# Side-chain replacements in a nanobody designed against a Streptomyces barstar domain protein

The target was a barstar (barnase inhibitor) domain-containing protein from Streptomyces.

Target sequence, possibly one domain of the protein: MTGTTYVVRLDGREMGDTDAVFLQFYDRLKLPDYFGWNWNALFDCLRDLHWLPAEHYVLVIEAADEILPGDPAGQRLLFGTLVRAGRRWSRTRRSDGIDLSRLVIVMTCAAASVPDLRQHLRACWDAEGDG

Starting nanobody, numbered sequentially along the chain: QVQLQESGGGLVQAGGSLRLSCATSTHIRDILRVAWFRQAPGKEREFVAVLKVRMGTTDYANSVKNRFTISRDNAKNTVYLQMNSLKPEDTAVYYCAAVSRAGSAYSSGSYDNWGQGTQVTVSS

The two are predicted to dock like this:
């Protein structure tokens, strides 16, 4: 495997409301000035990333069980956006010929929260369906 | 780091209107949120309204919906709270608050910059 890898960390404890979520992505992924601060704009940026040239992108979202507390609709929008972006990148061929997605999203959480987070992500995956 | 100064409070009769101003020391576009809270004697500070600056959206406490409007004037670096159809229970000290990064938009504990407050008294 060759090429550069861009690793970025986001903190779910700092994602207490939707604008704070967008701020985390804006700061940590250096989103361009045309970012529109809405979910569709986030998707457009996540599927592009041309301003961060790399062969691979690893997005680590820590404390994912603490994202948007009390806001299940916002959680579905965020996770759906991440799923859509991940599916878009899974269709992209790497220059080294390896058939592995250039964007990988890693979520961490408390061990007790893993079953609930996993179920939530599966529901979002099923709801987004084929992209 | 951002300094906030409220103005526009005063005495008004029930059914009347007031407009509060919150002058900010920085450009509003550099602030994540500006919010209004209020505190009546013997009560906890409560959320009134929030402007999520970058998203361009607003939200309100149920007790003030359709009577209060939060807005901004970027050229003057000022956020406003227009208060209409005022009731005696709106009597409180009104505080402007701001944050550059935060947790919940509705909790006073999520704000790290506060003005000194302006008194609003609504007589019956």
């Amino acid at each position: 495997m060759t090429g550069t890898t861009y690793v970025v960390r986001l903190d779910g404890r700092e994602m207490g409301d939707t604008d704070a979520v967008f701020l985390q992505f804006y700061d940590r992924l250096k989103l361009p000035d045309y970012f529109g601060w809405n979910w569709n704009a986030l998707f457009d940026c996540l599927r592009d990333l041309h301003w961060l040239p790399a062969e691979h992108y690893v997005l680590v979202i820590e404390a994912a069980d603490e994202i948007l507390p009390g806001d299940p609709a916002g959680q579905r929008l965020l996770f759906g956006t991440l799923v859509r972006a991940g599916r878009r990148w899974s269709r992209t061929r790497r220059s080294d010929g390896i058939d592995l997605s250039r964007l990988v999203i890693v979520m961490t959480c408390a061990a007790a929260s893993v079953p609930d987070l996993r179920q939530h992500l599966r529901a979002c995956w099923d709801a987004e369906g084929d992209g | 780091q951002v300094q906030l100064q409220e103005s526009g409070g005063g005495l008004v009769q029930a059914g009347g209107s007031l407009r509060l101003s919150c002058a900010t020391s920085t450009h509003i576009r550099d602030i994540l949120r500006v919010a209004w809270f209020r505190q009546a004697p013997g009560k906890e500070r409560e959320f009134v309204a929030v402007l999520k600056v970058r998203m361009g959206t607003t939200d309100y406490a149920n007790s003030v919906k359709n009577r209060f409007t939060i807005s901004r004037d970027n050229a003057k670096n000022t956020v406003y709270l227009q208060m209409n159809s005022l009731k005696p229970e709106d009597t409180a000290v009104y505080y402007c608050a701001a944050v550059s990064r935060a947790g919940s938009a509705y909790s006073s504990g999520s704000y790290d910059n506060w003005g000194q407050g302006t008194q609003v008294t609504v007589s019956s």

All structures and outcomes were computed, with effects judged by scoring modelled interfaces rather than by experiment.

## Trial 1: R54D and G103H

R54D in CDR2, made together with G103H in CDR3, scored far below the starting design, which remained the incumbent. The binder's R54 had rested against target W37, while G103 only skirted the target's G16 and D17. The variant could not be placed reliably. A short, negative aspartate may be a poor substitute for arginine beside an aromatic ring, although the bulk of histidine could also have been responsible.

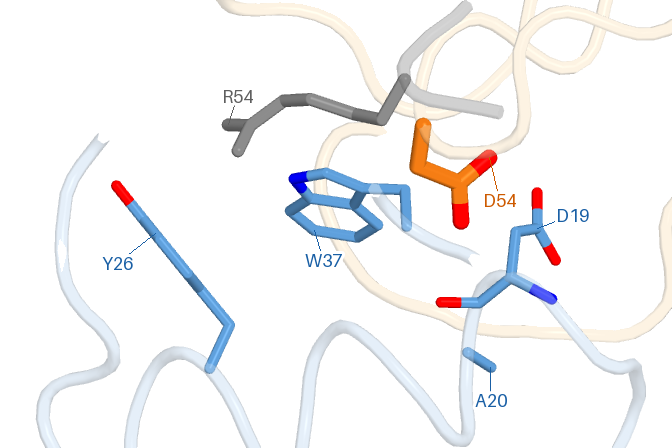
R54D near target D19, A20, Y26 and W37, with the old side chain in gray, the new one in orange and target residues in blue. Throughout, dashed lines are the polar contacts of just the one model drawn; the text follows the consensus of the predictions, so the two can differ.

## Trial 2: R33Y

By the model, R33Y in CDR1 made the nanobody far less likely to bind, and no dependable pose emerged. The arginine had packed against target D19 and formed a salt bridge with it. Tyrosine cannot supply that positive charge, and because this replacement was made alone, it pointed to the charge pair as an anchor of the interface.

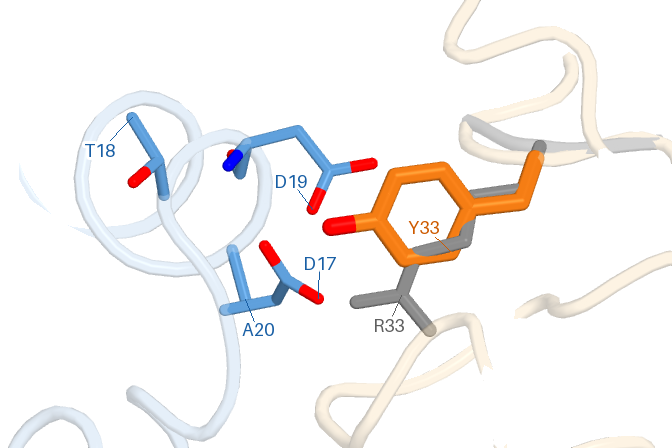
R33Y overlaid on the earlier pose, with target D17, T18, D19 and A20.

## Trial 3: S100Y

The CDR3 replacement S100Y scored about level with the incumbent and was not kept. Serine had only grazed target L23, and tyrosine did the same. The added ring apparently found no useful surface to cover.

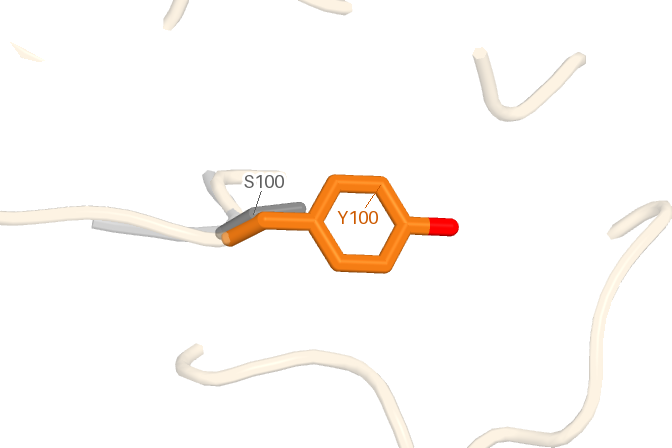
S100Y, with no target residue close enough to be drawn.

## Trial 4: L32Y

With L32Y in CDR1, the design scored below the incumbent. Leucine had lain against both D19 and L23 of the target's helical surface, whereas tyrosine kept only L23. Nearby, the binder's R33 gained a salt bridge to target D17 but stopped packing on D19, and its K52 moved its salt bridge from D17 to D19. The larger ring seemed to fit less well and to disturb its charged neighbours.

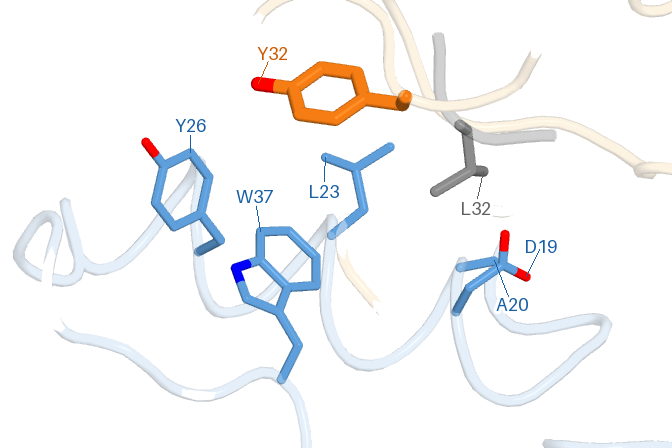
L32Y beside target D19, A20, L23, Y26 and W37.

## Trial 5: R33S and S104R

Pairing R33S with S104R in CDR3 gave a design far less likely to bind, by the model, and its position on the target was uncertain. Serine removed the charge that had paired with target D19. An arginine at binder position 104, formerly in marginal contact with target G16 and D17, did not compensate. The result agreed with trial 2, although the two replacements could not be separated.

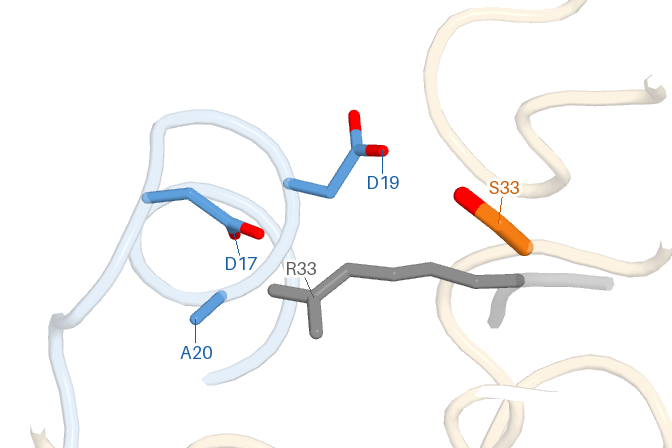
R33S with target D17, D19 and A20.

## Trial 6: L32R and R54D

The combination of L32R and R54D scored far below the incumbent and produced no trustworthy complex. Both altered binder residues that had packed on the target, L32 on D19 and L23, and R54 on W37. Placing charge beside a leucine and shortening the side chain beside a tryptophan could each have weakened that packing.

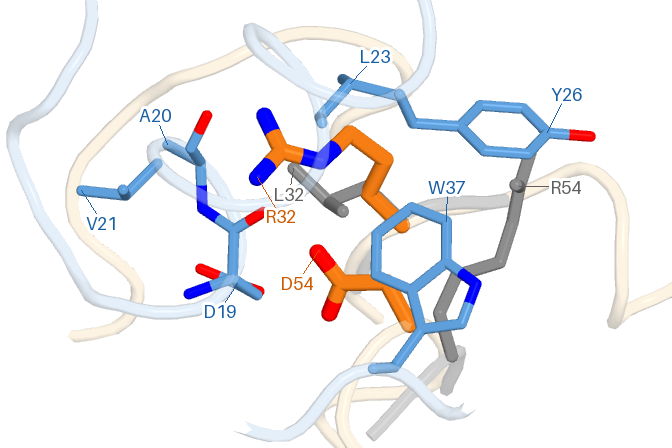
L32R and R54D overlaid on the earlier pose, with target D19, A20, V21, L23, Y26 and W37.

## Trial 7: M55W and A102H

M55W in CDR2 and A102H in CDR3 together left the nanobody far less likely to bind, according to the model, which found no convincing placement. The binder's M55 had fitted against target T18, D19 and F22, while A102 lay at the fringe of target E14, G16 and A20. A rigid indole may not follow a surface that flexible methionine can, but histidine added bulk as well.

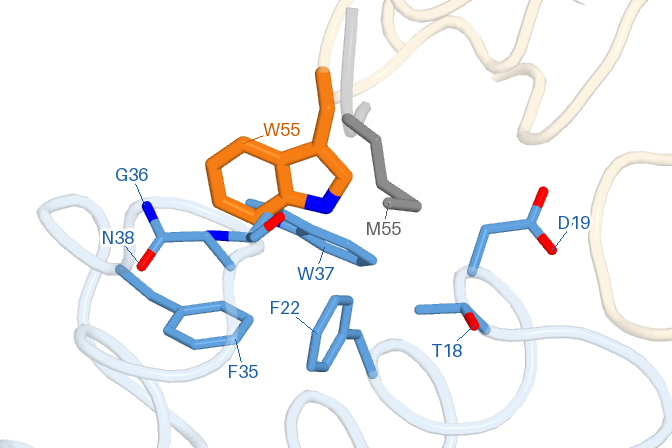
M55W overlaid on the earlier pose, with target T18, D19, F22, F35, G36, W37 and N38.

## Trial 8: R101L and S108K

Two CDR3 replacements, R101L and S108K, scored above the starting design, and the variant became the incumbent. Neither original residue had held a consistent contact. In a shifted pose, L101 packed against target W37 and K108 against target G16. The binder's L32 also reached W37, and R33 gained a salt bridge to target D17. In exchange, R33 stopped packing on target D19, and D17 lost its salt bridge to the binder's K52 and its backbone hydrogen bond with A105. Added nonpolar contact and a positive charge near an acidic loop were both plausible contributors.

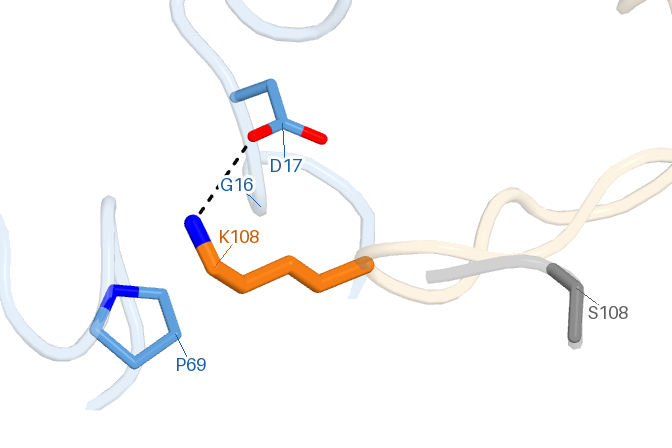
S108K near target G16, D17 and P69, with the old binder overlaid on the new pose.

## Trial 9: L32V and R54Y

When L32V was combined with R54Y, the design scored far below the incumbent and lacked a reliable pose. The binder's L32 had by now spanned target D19, L23 and W37, with R54 also against W37. Valine may have been too short to cover that patch, or tyrosine may have been unable to lie against the ring as arginine had.

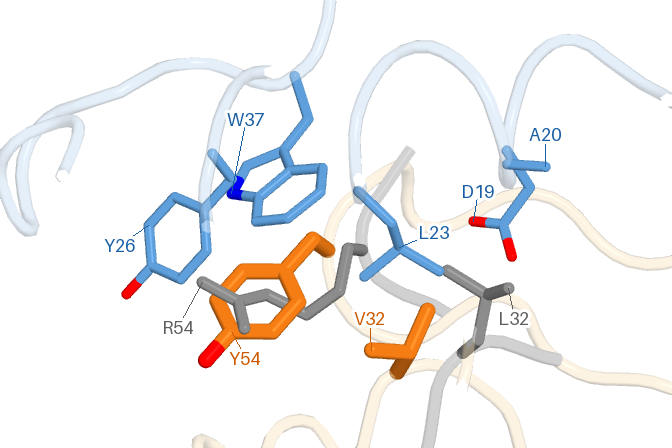
L32V and R54Y with target D19, A20, L23, Y26 and W37.

## Trial 10: A102S and A105S

The model rated A102S with A105S, both in CDR3, as more likely to bind, and both were carried forward. Binder position 102 had no persistent target contact before or after, and position 105 continued merely to brush target E14. The contacts at these positions did not explain the gain.

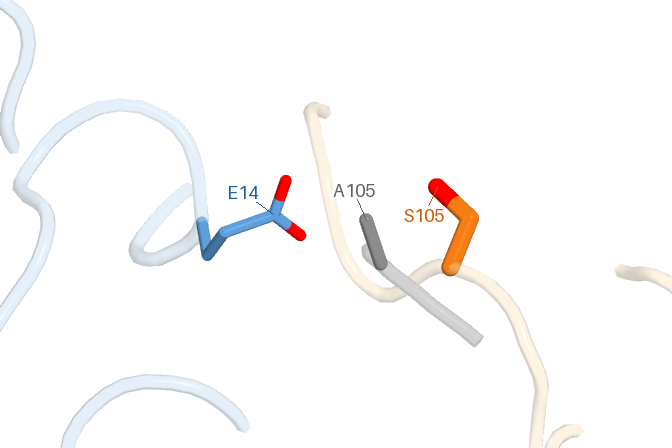
A105S beside target E14.

## Trial 11: K52R

K52R in CDR2 scored above the incumbent and took its place. In the preceding design, lysine had again formed a salt bridge with target D17 while packing on D19. Arginine packed against both aspartates and formed salt bridges with both, and the binder's R33 regained its packing on D19. The broad guanidinium group probably suited this site because it could engage two carboxylates at once.

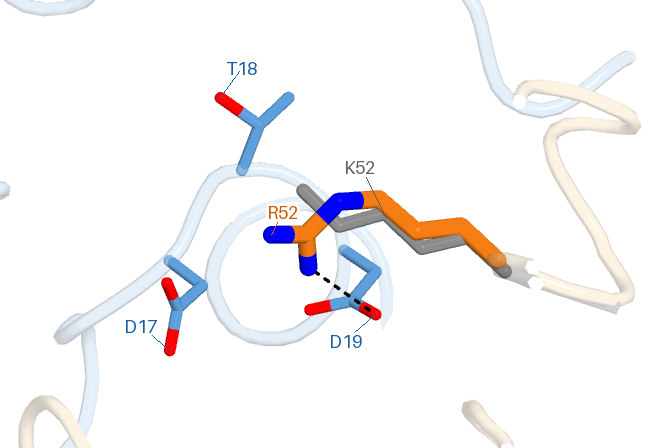
K52R with target D17, T18 and D19.

## Trial 12: S105T and K108R

Together, S105T and K108R made binding less likely, by the model, and were discarded. Local contacts changed little: binder residue 105 still grazed target E14, and residue 108 still packed on target G16 and P69. Elsewhere, however, R33 lost its packing on target D19, R52 its salt bridge to target D17, and Y106 its backbone hydrogen bond with target G16. The larger side chains may have nudged these neighbours out of register.

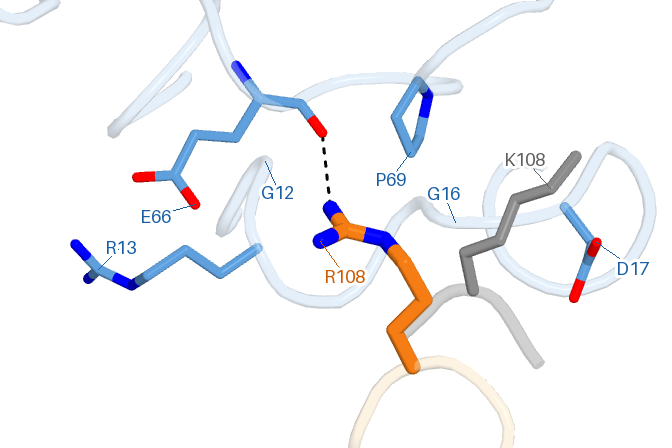
K108R with target G12, R13, G16, D17, E66 and P69.

## Trial 13: R33D and S105H

A variant carrying R33D and S105H scored far below the incumbent and could not be positioned with confidence. The binder's R33 had packed against and formed salt bridges with both target aspartates, D17 and D19, whereas S105 had scarcely met target E14. Charge reversal probably turned attraction into repulsion, though a contribution from histidine could not be excluded.

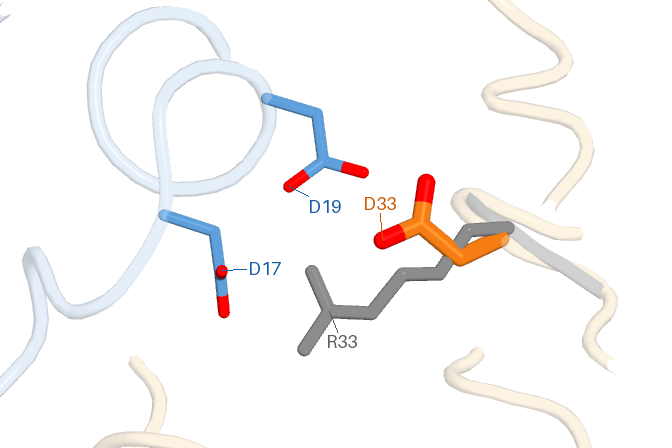
R33D overlaid on the earlier pose, with target D17 and D19.

## Trial 14: Y106Q and G109R

After Y106Q and G109R in CDR3, the nanobody was far less likely to bind, by the model. The binder's Y106 had packed on target E14, A20 and L23 and made backbone hydrogen bonds with E14 and G16. Glutamine only brushed target R13 and E14, while position 109 traded a faint contact with target D17 for one with P69. The binder also lost the packing of R33 on D19 and of K108 on P69. The ring may have held the loop in place for those hydrogen bonds, although replacing glycine could also have distorted it.

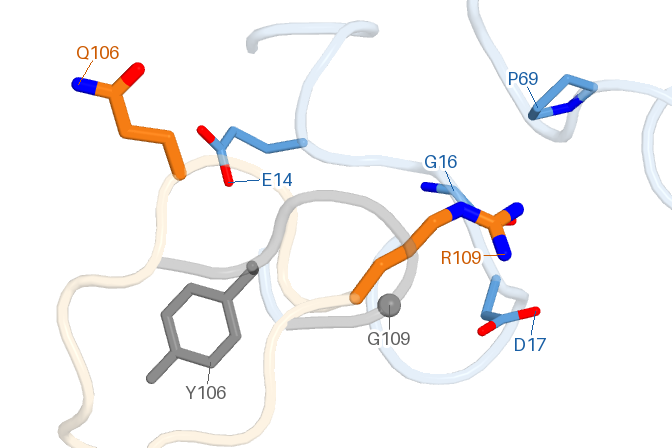
Y106Q and G109R near target E14, G16, D17 and P69, with the old binder overlaid on the new pose.

## Trial 15: R54T and M55Q

The adjacent CDR2 replacements R54T and M55Q scored far below the incumbent, with no settled pose. The binder's R54 had covered target W37, and M55 had covered target T18, D19 and F22. Threonine lacks arginine's reach and glutamine is more polar than methionine, so either could have weakened contact with these aromatic residues.

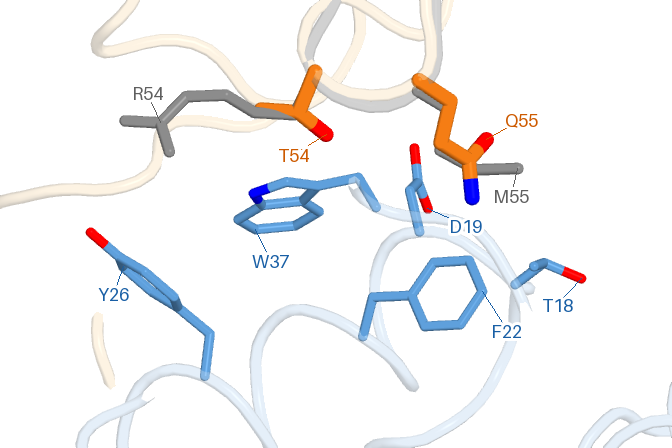
M55Q and R54T overlaid on the earlier pose, with target T18, D19, F22, Y26 and W37.

## Trial 16: R54S and K108T

Binding was far less likely, by the model, with R54S and K108T, and again no credible pose was found. The original side chains had reached opposite parts of the target site, R54 to W37 and K108 to G16 and P69. Both replacements shortened a side chain and removed a positive charge, which presumably suited this acidic surface poorly.

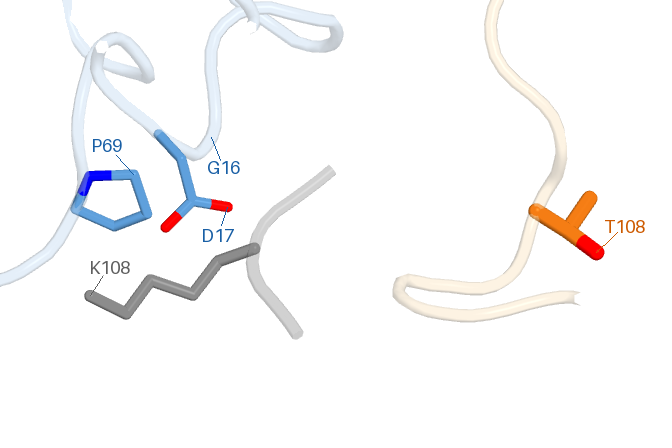
K108T overlaid on the earlier pose, with target G16, D17 and P69.

## Trial 17: L101Y and K108P

L101Y with K108P scored far below the incumbent. The binder's L101 had by then settled against target L23, but tyrosine only skimmed E14, A20 and L23, and proline kept none of lysine's contacts with target G16 and P69. The pose shifted, bringing L32 onto target A20 and letting S102 pack against and hydrogen-bond to target E14. R33, however, lost its packing on both target aspartates and its salt bridge to D17. The bulkier ring or proline's constrained backbone may have reshaped CDR3.

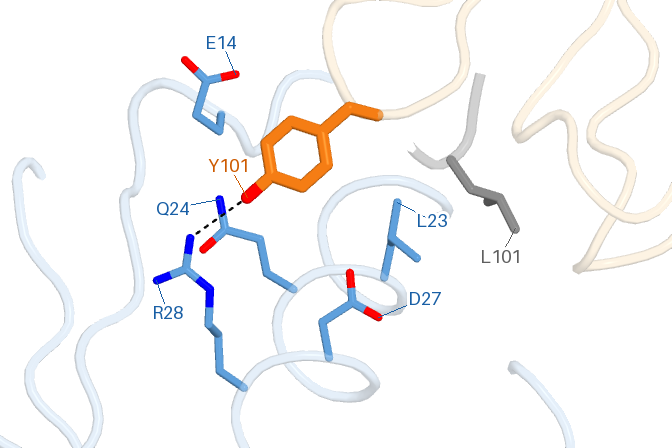
L101Y near target E14, L23, Q24, D27 and R28, with the old binder overlaid on the new pose.

## The resulting design

The best design overall came from trial 11 and carried K52R, R101L, A102S, A105S and S108K. It scored far above the starting nanobody, and its interface was predicted with confidence.

Final sequence: QVQLQESGGGLVQAGGSLRLSCATSTHIRDILRVAWFRQAPGKEREFVAVLRVRMGTTDYANSVKNRFTISRDNAKNTVYLQMNSLKPEDTAVYYCAAVSLSGSSYSKGSYDNWGQGTQVTVSS

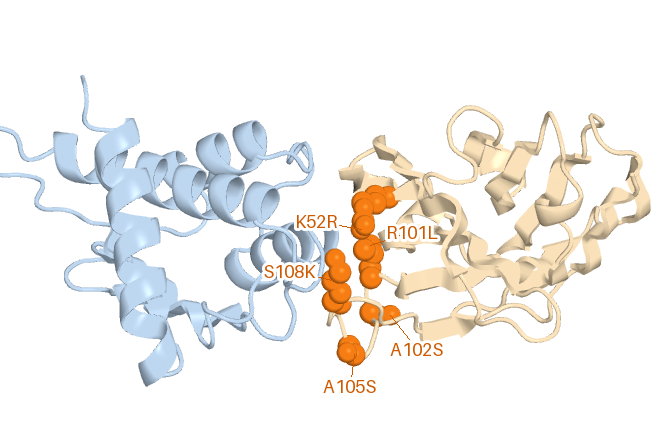
The whole final complex, with the target in pale blue, the binder in pale orange and side chains that differ from the start as orange spheres.

## What the predictions favored

The predictions favored a binder that met the target's D17 and D19 with arginines at positions 33 and 52. Single replacements supported both: tyrosine at 33 scored far below arginine, and arginine at 52 scored above lysine.

Around this charged centre, the preferred binder placed L32 against target D19, L23 and W37, R54 against W37, flexible M55 against T18, D19 and F22, and L101 against L23. Its aromatic Y106 covered target E14, A20 and L23 while hydrogen-bonding to the E14–G16 loop, and the long K108 reached G16 and P69. Apart from L32, the evidence for these positions came only from paired replacements. Small serines were accepted at binder positions 102 and 105, and a ring at 100 added nothing.

The predictions argued against removing the charge at binder position 33, introducing aspartate at 33 or 54, and exchanging the packing leucines or methionine for bulky aromatics. Every variant that gave up R54 also scored far lower, although each carried a second replacement.